Designing a nanobody against a Planctomycetia transcriptional regulator

The starting design is a 117-residue nanobody that sits against a largely helical surface of its target, a transcriptional regulator from Planctomycetia. All structures and outcomes here are model predictions, and none is an experimental result.

Target sequence: MALTREFIETIKDRADKSPAFRIGLLQEAATAFVTGEPELGRILLRDFVKCTIGFEKLANELGAKSPSVKRMLSAKGNPSSNNLAAIIDILQKQEGVTLDVVTQGKPKPKRSLEKV

Starting nanobody: QVQLAESGGGLVQPGGSLRLSCSASGGTSKIRFNGWYRQAPGKQRELVASIINFGEDYTNYADSVKGRFTISRDNVEKRVYLEMNNLKPEDTAVYYCNAEDYFTQYWGQGTQVTVSS

This is the structural model for those sequences.
């Protein structure tokens, strides 16, 4: 799978300069996992790590080796749920945020919310 | 899958303006990057303008077009635009629209822009 160099370089440049952009990448990665797109989720986490703390520091936090973490977050990786959860936890703490999951529905519920 | 089509190219005098449009059809919900590239005869294809979306839109421009060109996106119509003002003969090229998700690039077939007296 090939992306343009310009796309990749834009991600790196914006992630370096913008905390909002980095948080957006992390949100997209988490969303990918909860929507059944784990390959995308792993690739987004890999790119986030490359642009932020790096694989050496992440691996040290996990008690693992850097090549193993790189493989976990590859397109063909298969990290355990424990490892994946630990990675996401480390990354959100690094950014000083807590990810929160909300639901999104298109149909209105059977009754309106009070403050509508 | 995603199909892209450019329109709005043509012949224009120096100092004139054109608006290019790129329409997208198919499953576009995962597109995060849209770009306009151009290729003049004998030159390599170059990025002219891009817009990337992760929560917000972020635009980027080649130095040669800053202040003259504007990229924009209409999510309702699923279109990406390039407004080109104060056109110069150096802007003569085939312009291609590009769209990317994290797995696949999509390209239009190109539209000719010619800036000539």
């Amino acid at each position: 799978m090939a992306l343009t160099r310009e796309f990749i370089e834009t991600i790196k440049d914006r992630a370096d300069k913008s905390p909002a952009f980095r948080i957006g990448l992390l949100q997209e990665a988490a969303t990918a996992f909860v929507t059944g797109e784990p390959e995308l989720g792993r690739i987004l986490l890999r790119d986030f790590v490359k642009c932020t703390i790096g694989f050496e520091k992440l691996a040290n936090e996990l008690g693992a080796k850097s090549p193993s973490v790189k493989r976990m977050l590859s397109a063909k990786g298969n990290p355990s749920s424990n490892n994946l959860a630990a990675i996401i936890d480390i990354l959100q703490k690094q950014e000083g945020v807590t990810l929160d999951v909300v639901t999104q529905g298109k149909p209105k519920p059977k009754r309106s919310l009070e403050k509508v | 899958q995603v199909q892209l089509a450019e329109s709005g190219g043509g012949l224009v005098q120096p100092g004139g303006s054109l608006r290019l449009s790129c329409s997208a059809s198919g499953g576009t919900s995962k597109i995060r990057f849209n770009g306009w590239y151009r290729q003049a005869p004998g030159k390599q294809r170059e990025l002219v303008a891009s817009i990337i979306n992760f929560g917000e839109d972020y635009t980027n421009y080649a130095d040669s077009v800053k202040g003259r060109f504007t990229i924009s996106r209409d999510n309702v119509e699923k279109r990406v635009y390039l407004e080109m003002n104060n056109l110069k003969p150096e802007d003569t090229a085939v312009y291609y629209c590009n769209a990317e998700d994290y797995f696949t690039q999509y390209w239009g077939q190109g539209t000719q822009v010619t800036v000539s007296s």

Residues are numbered sequentially along each chain, not by an antibody scheme. The binder's CDR1 forms salt bridges from Lys30 and Arg32 to the target's Glu37 and Glu28, respectively. CDR2 rests on target residues including Arg14, Phe21 and Leu25, while CDR3 reaches from the target's N-terminus to the helix bearing Leu40 and Asp47. The binder's framework residues Tyr37 and Leu47 meet the target's Glu6.

Each round makes one substitution in the binder and compares it with the parent, the best design so far. The starting design is the first parent.

Problem: What does Phe33→Leu, in CDR1, do to binding?

Solution: It is predicted to impair binding greatly, so the parent stays. Phe33 lies against the target's Glu6 and Phe7, whereas the leucine variant has no reliable pose. Leucine is still hydrophobic, which suggests that this spot needs the breadth of a flat ring.

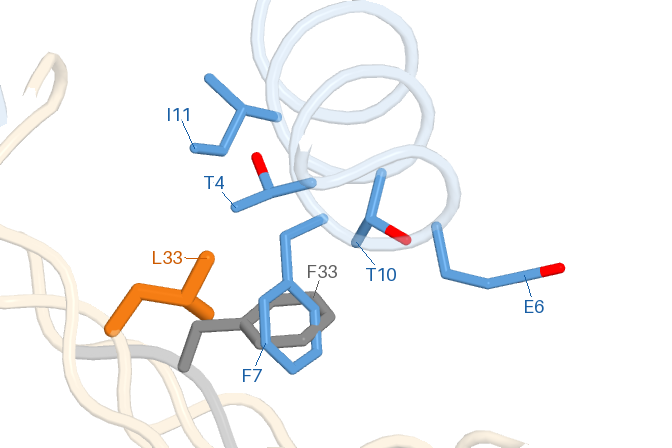
Phe33→Leu near the target's Glu6, Phe7 and Thr10, with the old side chain gray, the new one orange and target residues blue. These views use one predicted model apiece and draw its polar contacts as dashes; the description keeps to bonds found in a majority of the models.

Problem: Is Asp101→Gln, in CDR3, beneficial, detrimental or neutral?

Solution: Strongly detrimental in the prediction, and it is dropped. Asp101 only grazes the target's Leu3 and Phe7, yet with glutamine the model cannot place the binder confidently. Contacts do not explain this, though aspartate may help shape the loop.

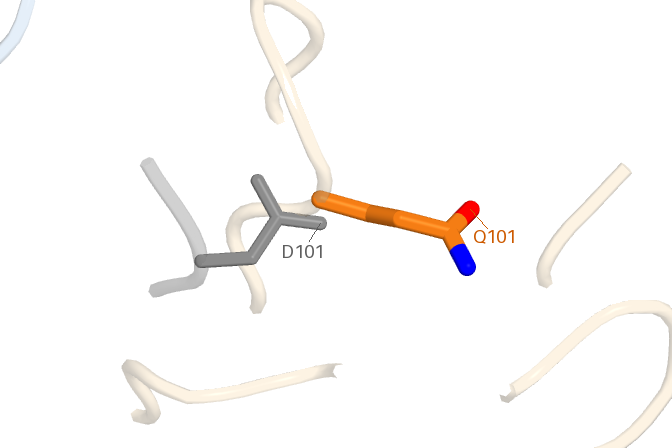
Asp101→Gln, with no target residue close enough to be drawn.

Problem: Is Tyr102→Phe, in CDR3, likely to improve, impair or maintain binding?

Solution: It likely impairs binding severely, by the model's estimate, and is not kept. Tyr102 nestles among the target's Phe7, Ile11, Leu40, Ile43 and Leu44 and hydrogen-bonds to Asp47. Phenylalanine keeps the ring but lacks the hydroxyl, and no dependable pose emerges, so that bond probably matters.

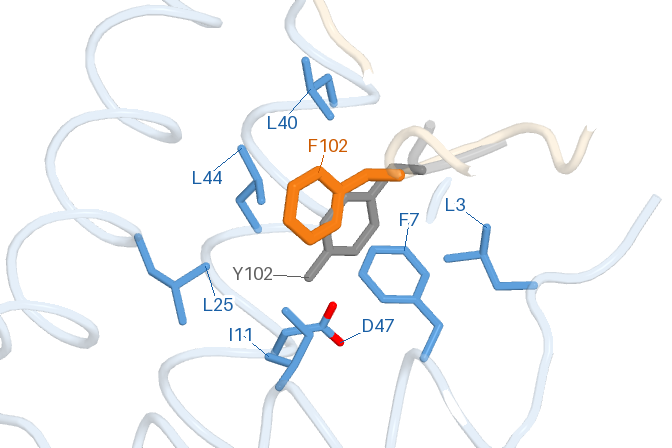
Tyr102→Phe among the target's Phe7, Ile11, Leu40, Leu44 and Asp47.

Problem: How does Tyr58→Lys, in CDR2, affect binding?

Solution: Predicted binding is much poorer, and the parent stands. Tyr58 rests against the target's Arg14 and Phe21, while the lysine variant's placement is uncertain. Lysine plausibly gives up ring packing and brings a positive charge close to the arginine.

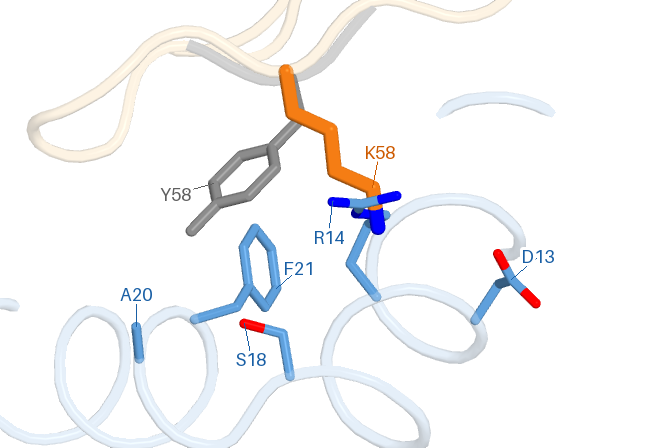
Tyr58→Lys, overlaid on the parent's pose, near the target's Arg14, Ala20 and Phe21.

Problem: Which label fits Phe54→Leu, in CDR2: beneficial, detrimental or neutral?

Solution: Detrimental, by a wide computed margin, so it is set aside. Phe54 touches the target's Ile11, Phe21, Leu25, Glu28 and Leu44. With leucine the model finds no convincing arrangement, perhaps because a short, branched side chain fits this mostly nonpolar patch poorly.

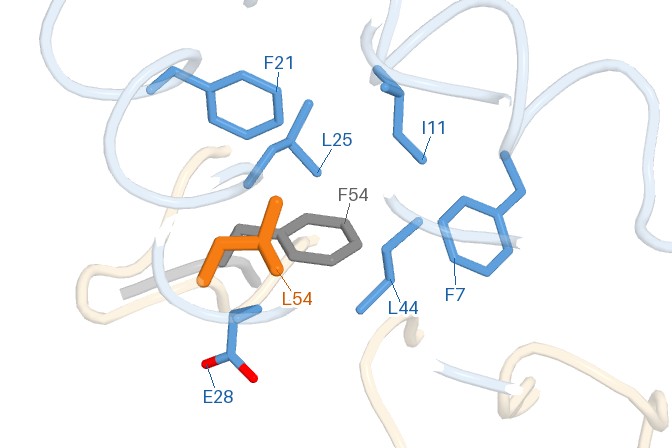
Phe54→Leu beside the target's Ile11, Phe21, Leu25, Glu28 and Leu44.

Problem: Should Tyr102→Glu, in CDR3, improve, impair or maintain binding?

Solution: It is expected to impair binding badly and is discarded. Tyrosine's nonpolar contacts and its bond to the target's Asp47 give way to an unresolved pose. Glutamate would put a negative charge among hydrophobic residues and next to another carboxylate. Together with the phenylalanine result, this suggests a need for both ring and hydroxyl.

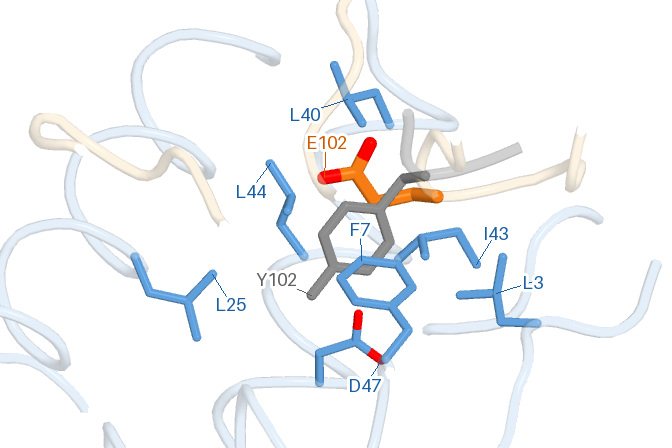
Tyr102→Glu among the target's Phe7, Leu40, Ile43, Leu44 and Asp47.

Problem: What effect does Arg32→Phe, in CDR1, have on binding?

Solution: It greatly enhances predicted binding, and this variant becomes the parent. Arg32 forms a salt bridge with the target's Glu28, whereas Phe32 packs against Phe7, Glu28 and Leu40. The binder's Lys30 switches its salt bridge from Glu37 to Glu28, and its Phe54 gains contact with the target's Phe7. The likely advantage is that nonpolar surface gets covered while Glu28 still has a charged partner.

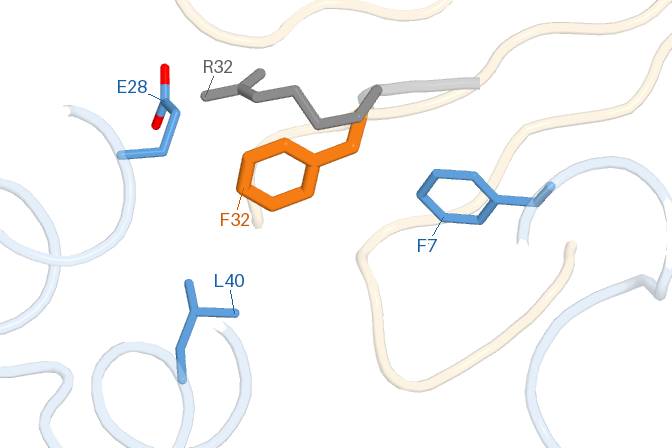
Arg32→Phe beside the target's Phe7, Glu28 and Leu40.

Problem: Does Phe33→Tyr, in CDR1, count as beneficial, detrimental or neutral?

Solution: About neutral in the prediction, so Phe33 stays. Tyrosine meets the same target residues, Glu6 and Phe7, although the binder's Phe54 loses the target's Ile11 and its Phe103 loses Ile43. Set beside the leucine result, this points to the ring as the useful feature.

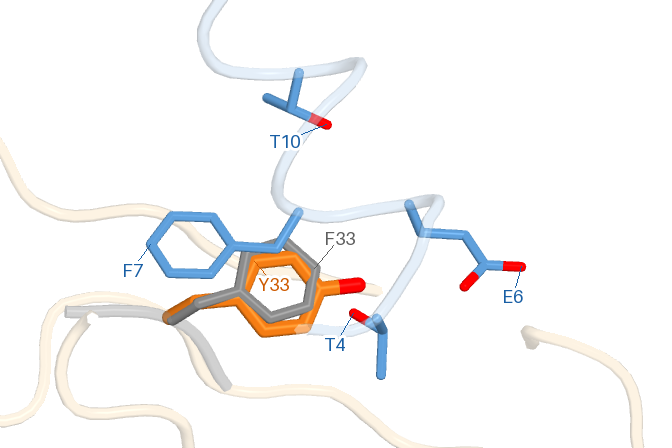
Phe33→Tyr near the target's Thr4, Glu6, Phe7 and Thr10.

Problem: Would Gln105→Arg, in CDR3, improve, impair or maintain binding?

Solution: The model expects it to impair binding sharply, and it is not adopted. In the parent, Gln105 makes a backbone-to-backbone hydrogen bond with the target's Ala2 and leans on Thr4. Arginine also bonds to the Ala2 backbone and touches Ala2, Leu3 and Thr4, while the binder's Phe54 loses the target's Gly24. These modest shifts do not account for so large a drop.

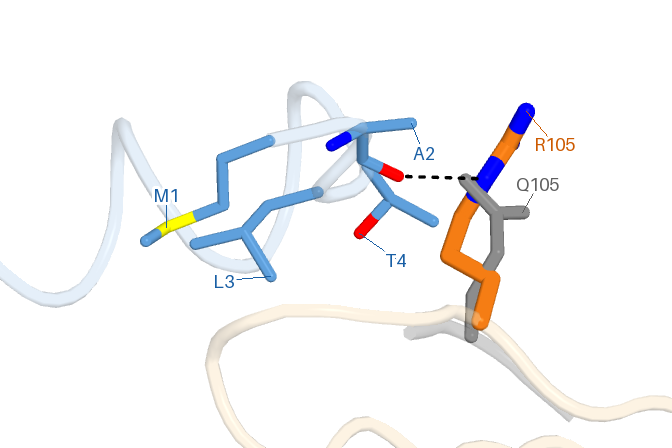
Gln105→Arg beside the target's Met1, Ala2, Leu3 and Thr4.

Problem: What does Thr59→Asn, in CDR2, mean for binding?

Solution: It leaves predicted binding about unchanged, and the parent is retained. Thr59 hydrogen-bonds through its backbone to the target's Arg14, but asparagine makes no lasting contact. The binder's Tyr58 trades the target's Phe21 for Thr10, and its Phe54 and Phe103 lose Ile11 and Ile43, respectively. The backbone bond seems dispensable here.

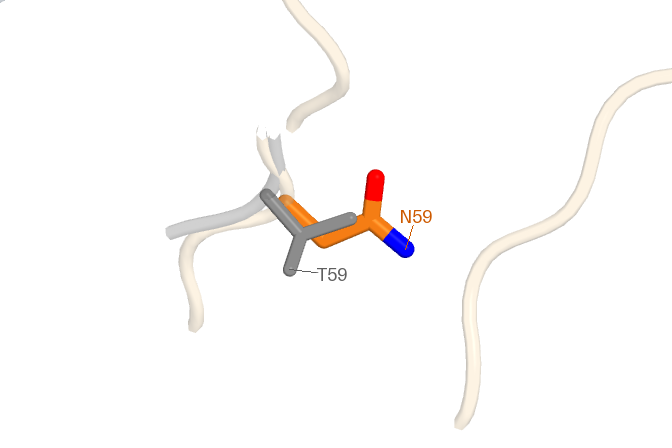
Thr59→Asn, with no target residue near enough to appear.

Problem: Would you label Lys30→Arg, in CDR1, beneficial, detrimental or neutral?

Solution: Essentially neutral as modelled, so Lys30 remains. Lysine both packs against the target's Glu28 and forms a salt bridge with it, while arginine keeps only the bridge. Either positive side chain appears to serve.

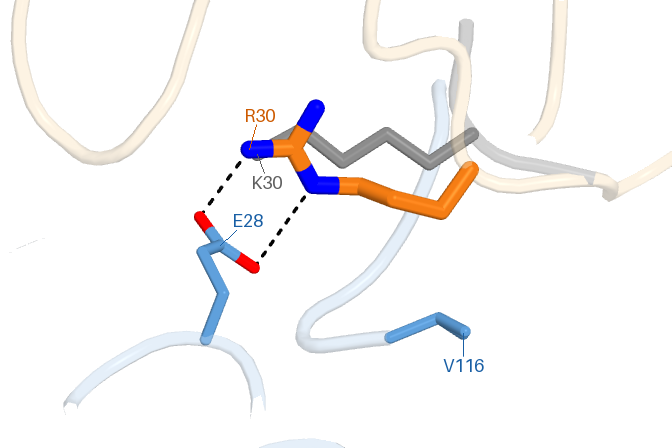
Lys30→Arg near the target's Glu28 and Val116.

Problem: Is Phe32→Gln, in CDR1, likely to improve, impair or maintain binding?

Solution: It likely impairs binding heavily, according to the model, and Phe32 is kept. Glutamine still touches the target's Phe7 but gives up Glu28 and Leu40, while the binder's Gln105 picks up the target's Met1. Both polar residues seen at position 32 trail phenylalanine, consistent with a need for hydrophobic bulk.

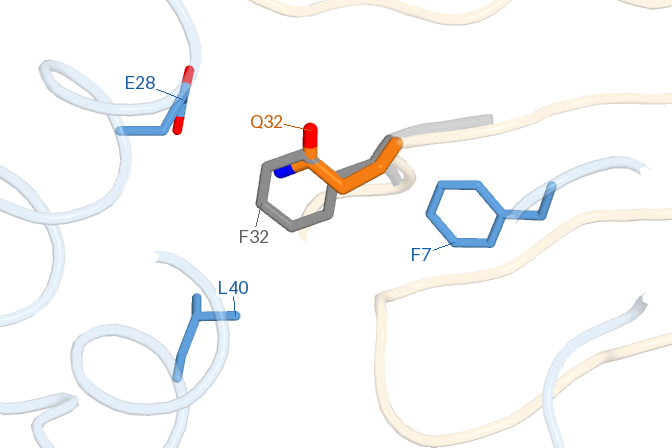
Phe32→Gln beside the target's Phe7, Glu28 and Leu40.

Problem: How does binding respond to Phe103→Gln, in CDR3?

Solution: It is predicted to weaken, so the parent is unchanged. Phe103 covers the target's Glu39, Leu40 and Ile43, whereas glutamine merely brushes Met1, Leu3, Glu39 and Ile43. The binder's Gln105 gains packing with the target's Ala2, and its Phe33 loses Glu6. A polar amide is probably a poor cover for this partly nonpolar helix face.

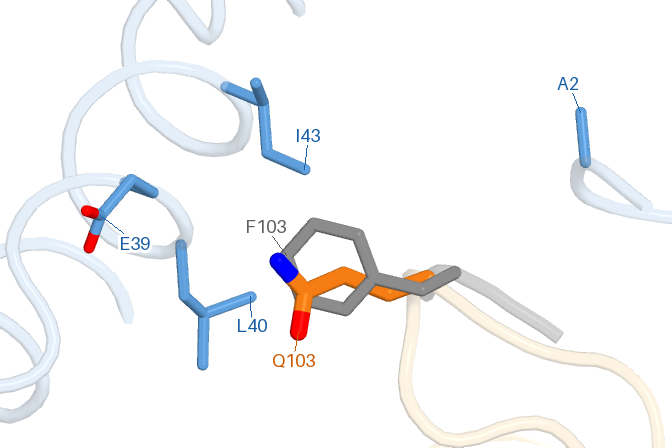
Phe103→Gln near the target's Glu39, Leu40 and Ile43.

Problem: Is Phe54→Gly, in CDR2, beneficial, detrimental or neutral?

Solution: Highly detrimental in the calculation, and it is dropped. In this parent, Phe54 reaches the target's Phe7, Ile11, Phe21, Gly24, Leu25, Glu28 and Leu44. The glycine variant has no trustworthy pose, presumably because removing the side chain leaves the patch uncovered and loosens the loop.

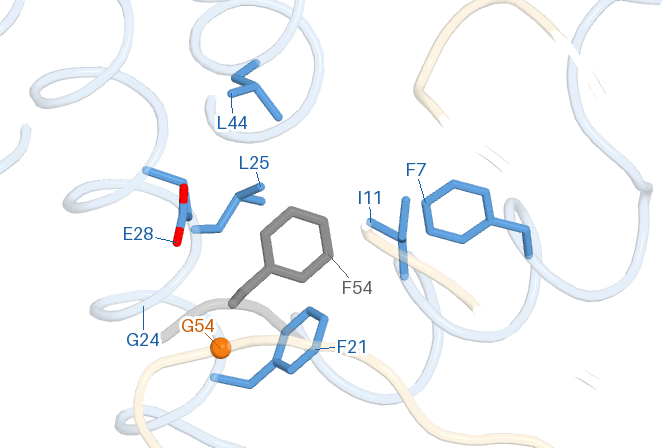
Phe54→Gly, overlaid on the parent's pose, near the target's Phe21, Gly24, Leu25 and Leu44.

Problem: Should Phe54→Tyr, in CDR2, improve, impair or maintain binding?

Solution: It is expected to impair binding greatly and is not carried forward. Of phenylalanine's target partners, tyrosine retains only Phe21, Leu25 and Glu28. The binder's Tyr58 shifts from the target's Phe21 to Thr10, its Thr59 loses the bond to Arg14, and its Lys30 stops packing on Glu28, though its Gln105 gains Leu3. The added hydroxyl may be hard to accommodate, displacing the loop.

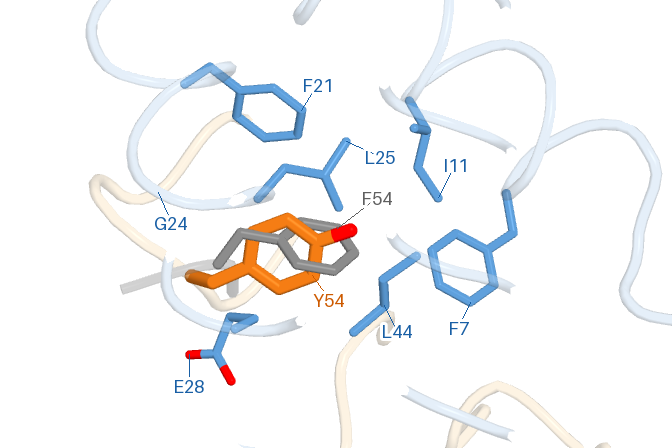
Phe54→Tyr beside the target's Phe7, Phe21, Leu25 and Glu28.

Problem: What does Thr104→Phe, in CDR3, do to binding?

Solution: Computed binding stays about the same, and so Thr104 remains. Threonine skims the target's Ala2, and phenylalanine only skims Ala2 and Leu3. A ring apparently adds little where there is so little surface within reach.

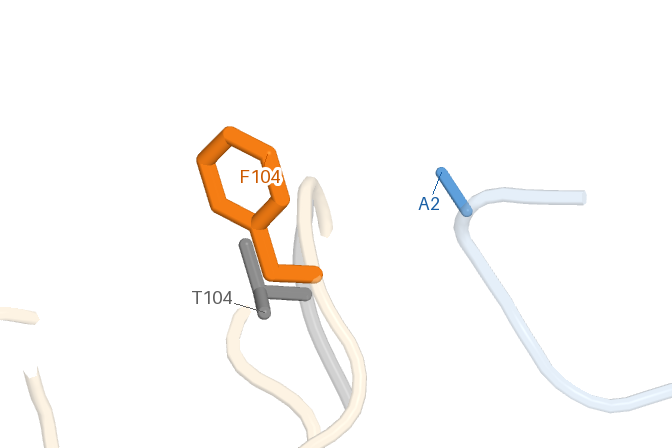
Thr104→Phe near the target's Ala2.

Problem: Which label suits Phe54→Met, in CDR2: beneficial, detrimental or neutral?

Solution: Beneficial in the prediction, and this variant becomes the parent. Methionine keeps the target's Phe21, Gly24 and Leu25 but gives up Phe7, Ile11, Glu28 and Leu44, so the extent of contact does not explain the gain. Its flexible, unbranched, nonpolar chain may fit in a way that branched leucine, bulkier tyrosine and glycine cannot, although leucine was tried on an earlier parent.

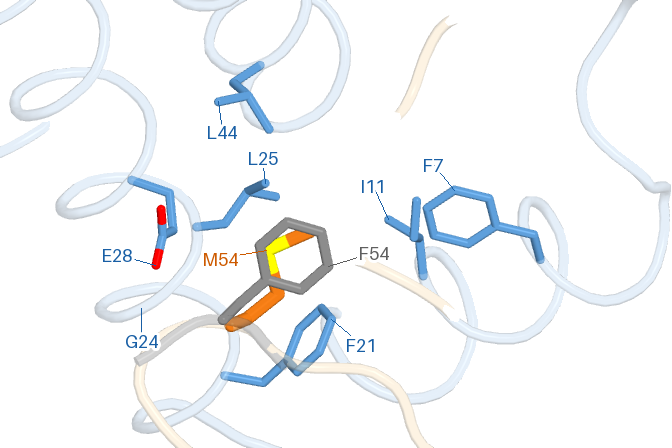
Phe54→Met beside the target's Phe21, Gly24 and Leu25.

Problem: Would Gly55→Leu, in CDR2, improve, impair or maintain binding?

Solution: The model expects it to impair binding severely, so Gly55 is kept. Glycine hardly meets the target's Glu28, while leucine presses against Ala20. Meanwhile the binder's Met54 loses the target's Gly24, and its Tyr58 and Thr59 lose their hydrogen bonds to the Phe21 backbone and Arg14, respectively. The loop may need glycine's small size or backbone freedom to sit properly.

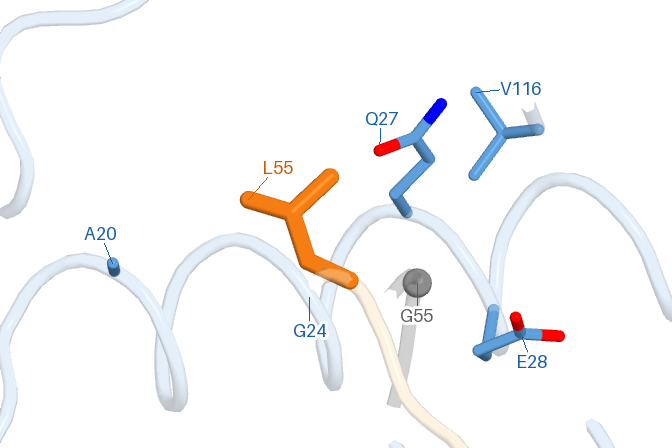
Gly55→Leu near the target's Ala20, Gly24, Gln27 and Glu28.

The best design overall carries Arg32→Phe and Phe54→Met. It is predicted to bind far better than the starting design, and its interface is modelled with confidence.

Final nanobody: QVQLAESGGGLVQPGGSLRLSCSASGGTSKIFFNGWYRQAPGKQRELVASIINMGEDYTNYADSVKGRFTISRDNVEKRVYLEMNNLKPEDTAVYYCNAEDYFTQYWGQGTQVTVSS

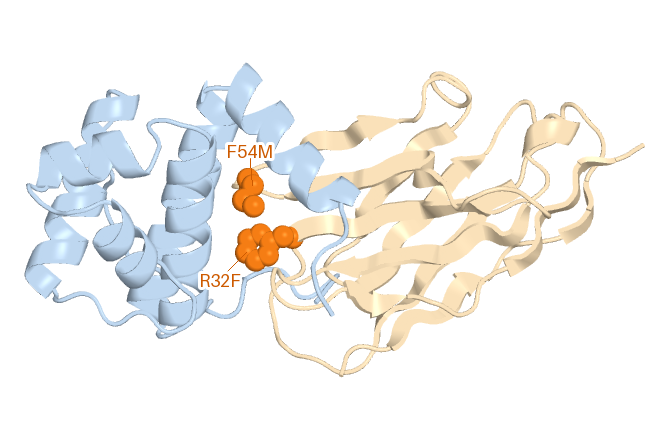
The final complex, with the target pale blue, the binder pale orange and the side chains that differ from the start as orange spheres.

The predictions favor a binder that covers the target's nonpolar helical surface, around Phe7, Phe21, Leu25 and Leu40, with well-fitted hydrophobic side chains. On the binder, that means phenylalanine at 32 and 103, an aromatic ring at 33, and methionine ahead of phenylalanine at 54. They also favor tyrosine at 102, to bond with the target's Asp47, and at 58, against the target's Arg14 and Phe21. Lysine or arginine at binder position 30 pairs with the target's Glu28. The binder's Tyr37, Leu47, Ile52, Asn60 and Glu100 also make contacts, but their importance is untested.

The predictions argue against arginine or glutamine at binder position 32, glutamine at 103, lysine at 58 and glutamate at 102. They also disfavor seemingly conservative swaps: leucine at 33 or 54, tyrosine at 54 and phenylalanine at 102. Position 54 should not be stripped to glycine, and the binder's Gly55, Asp101 and Gln105 are best left as they are on this evidence, while positions 59 and 104 tolerate the substitutions tried without gaining from them.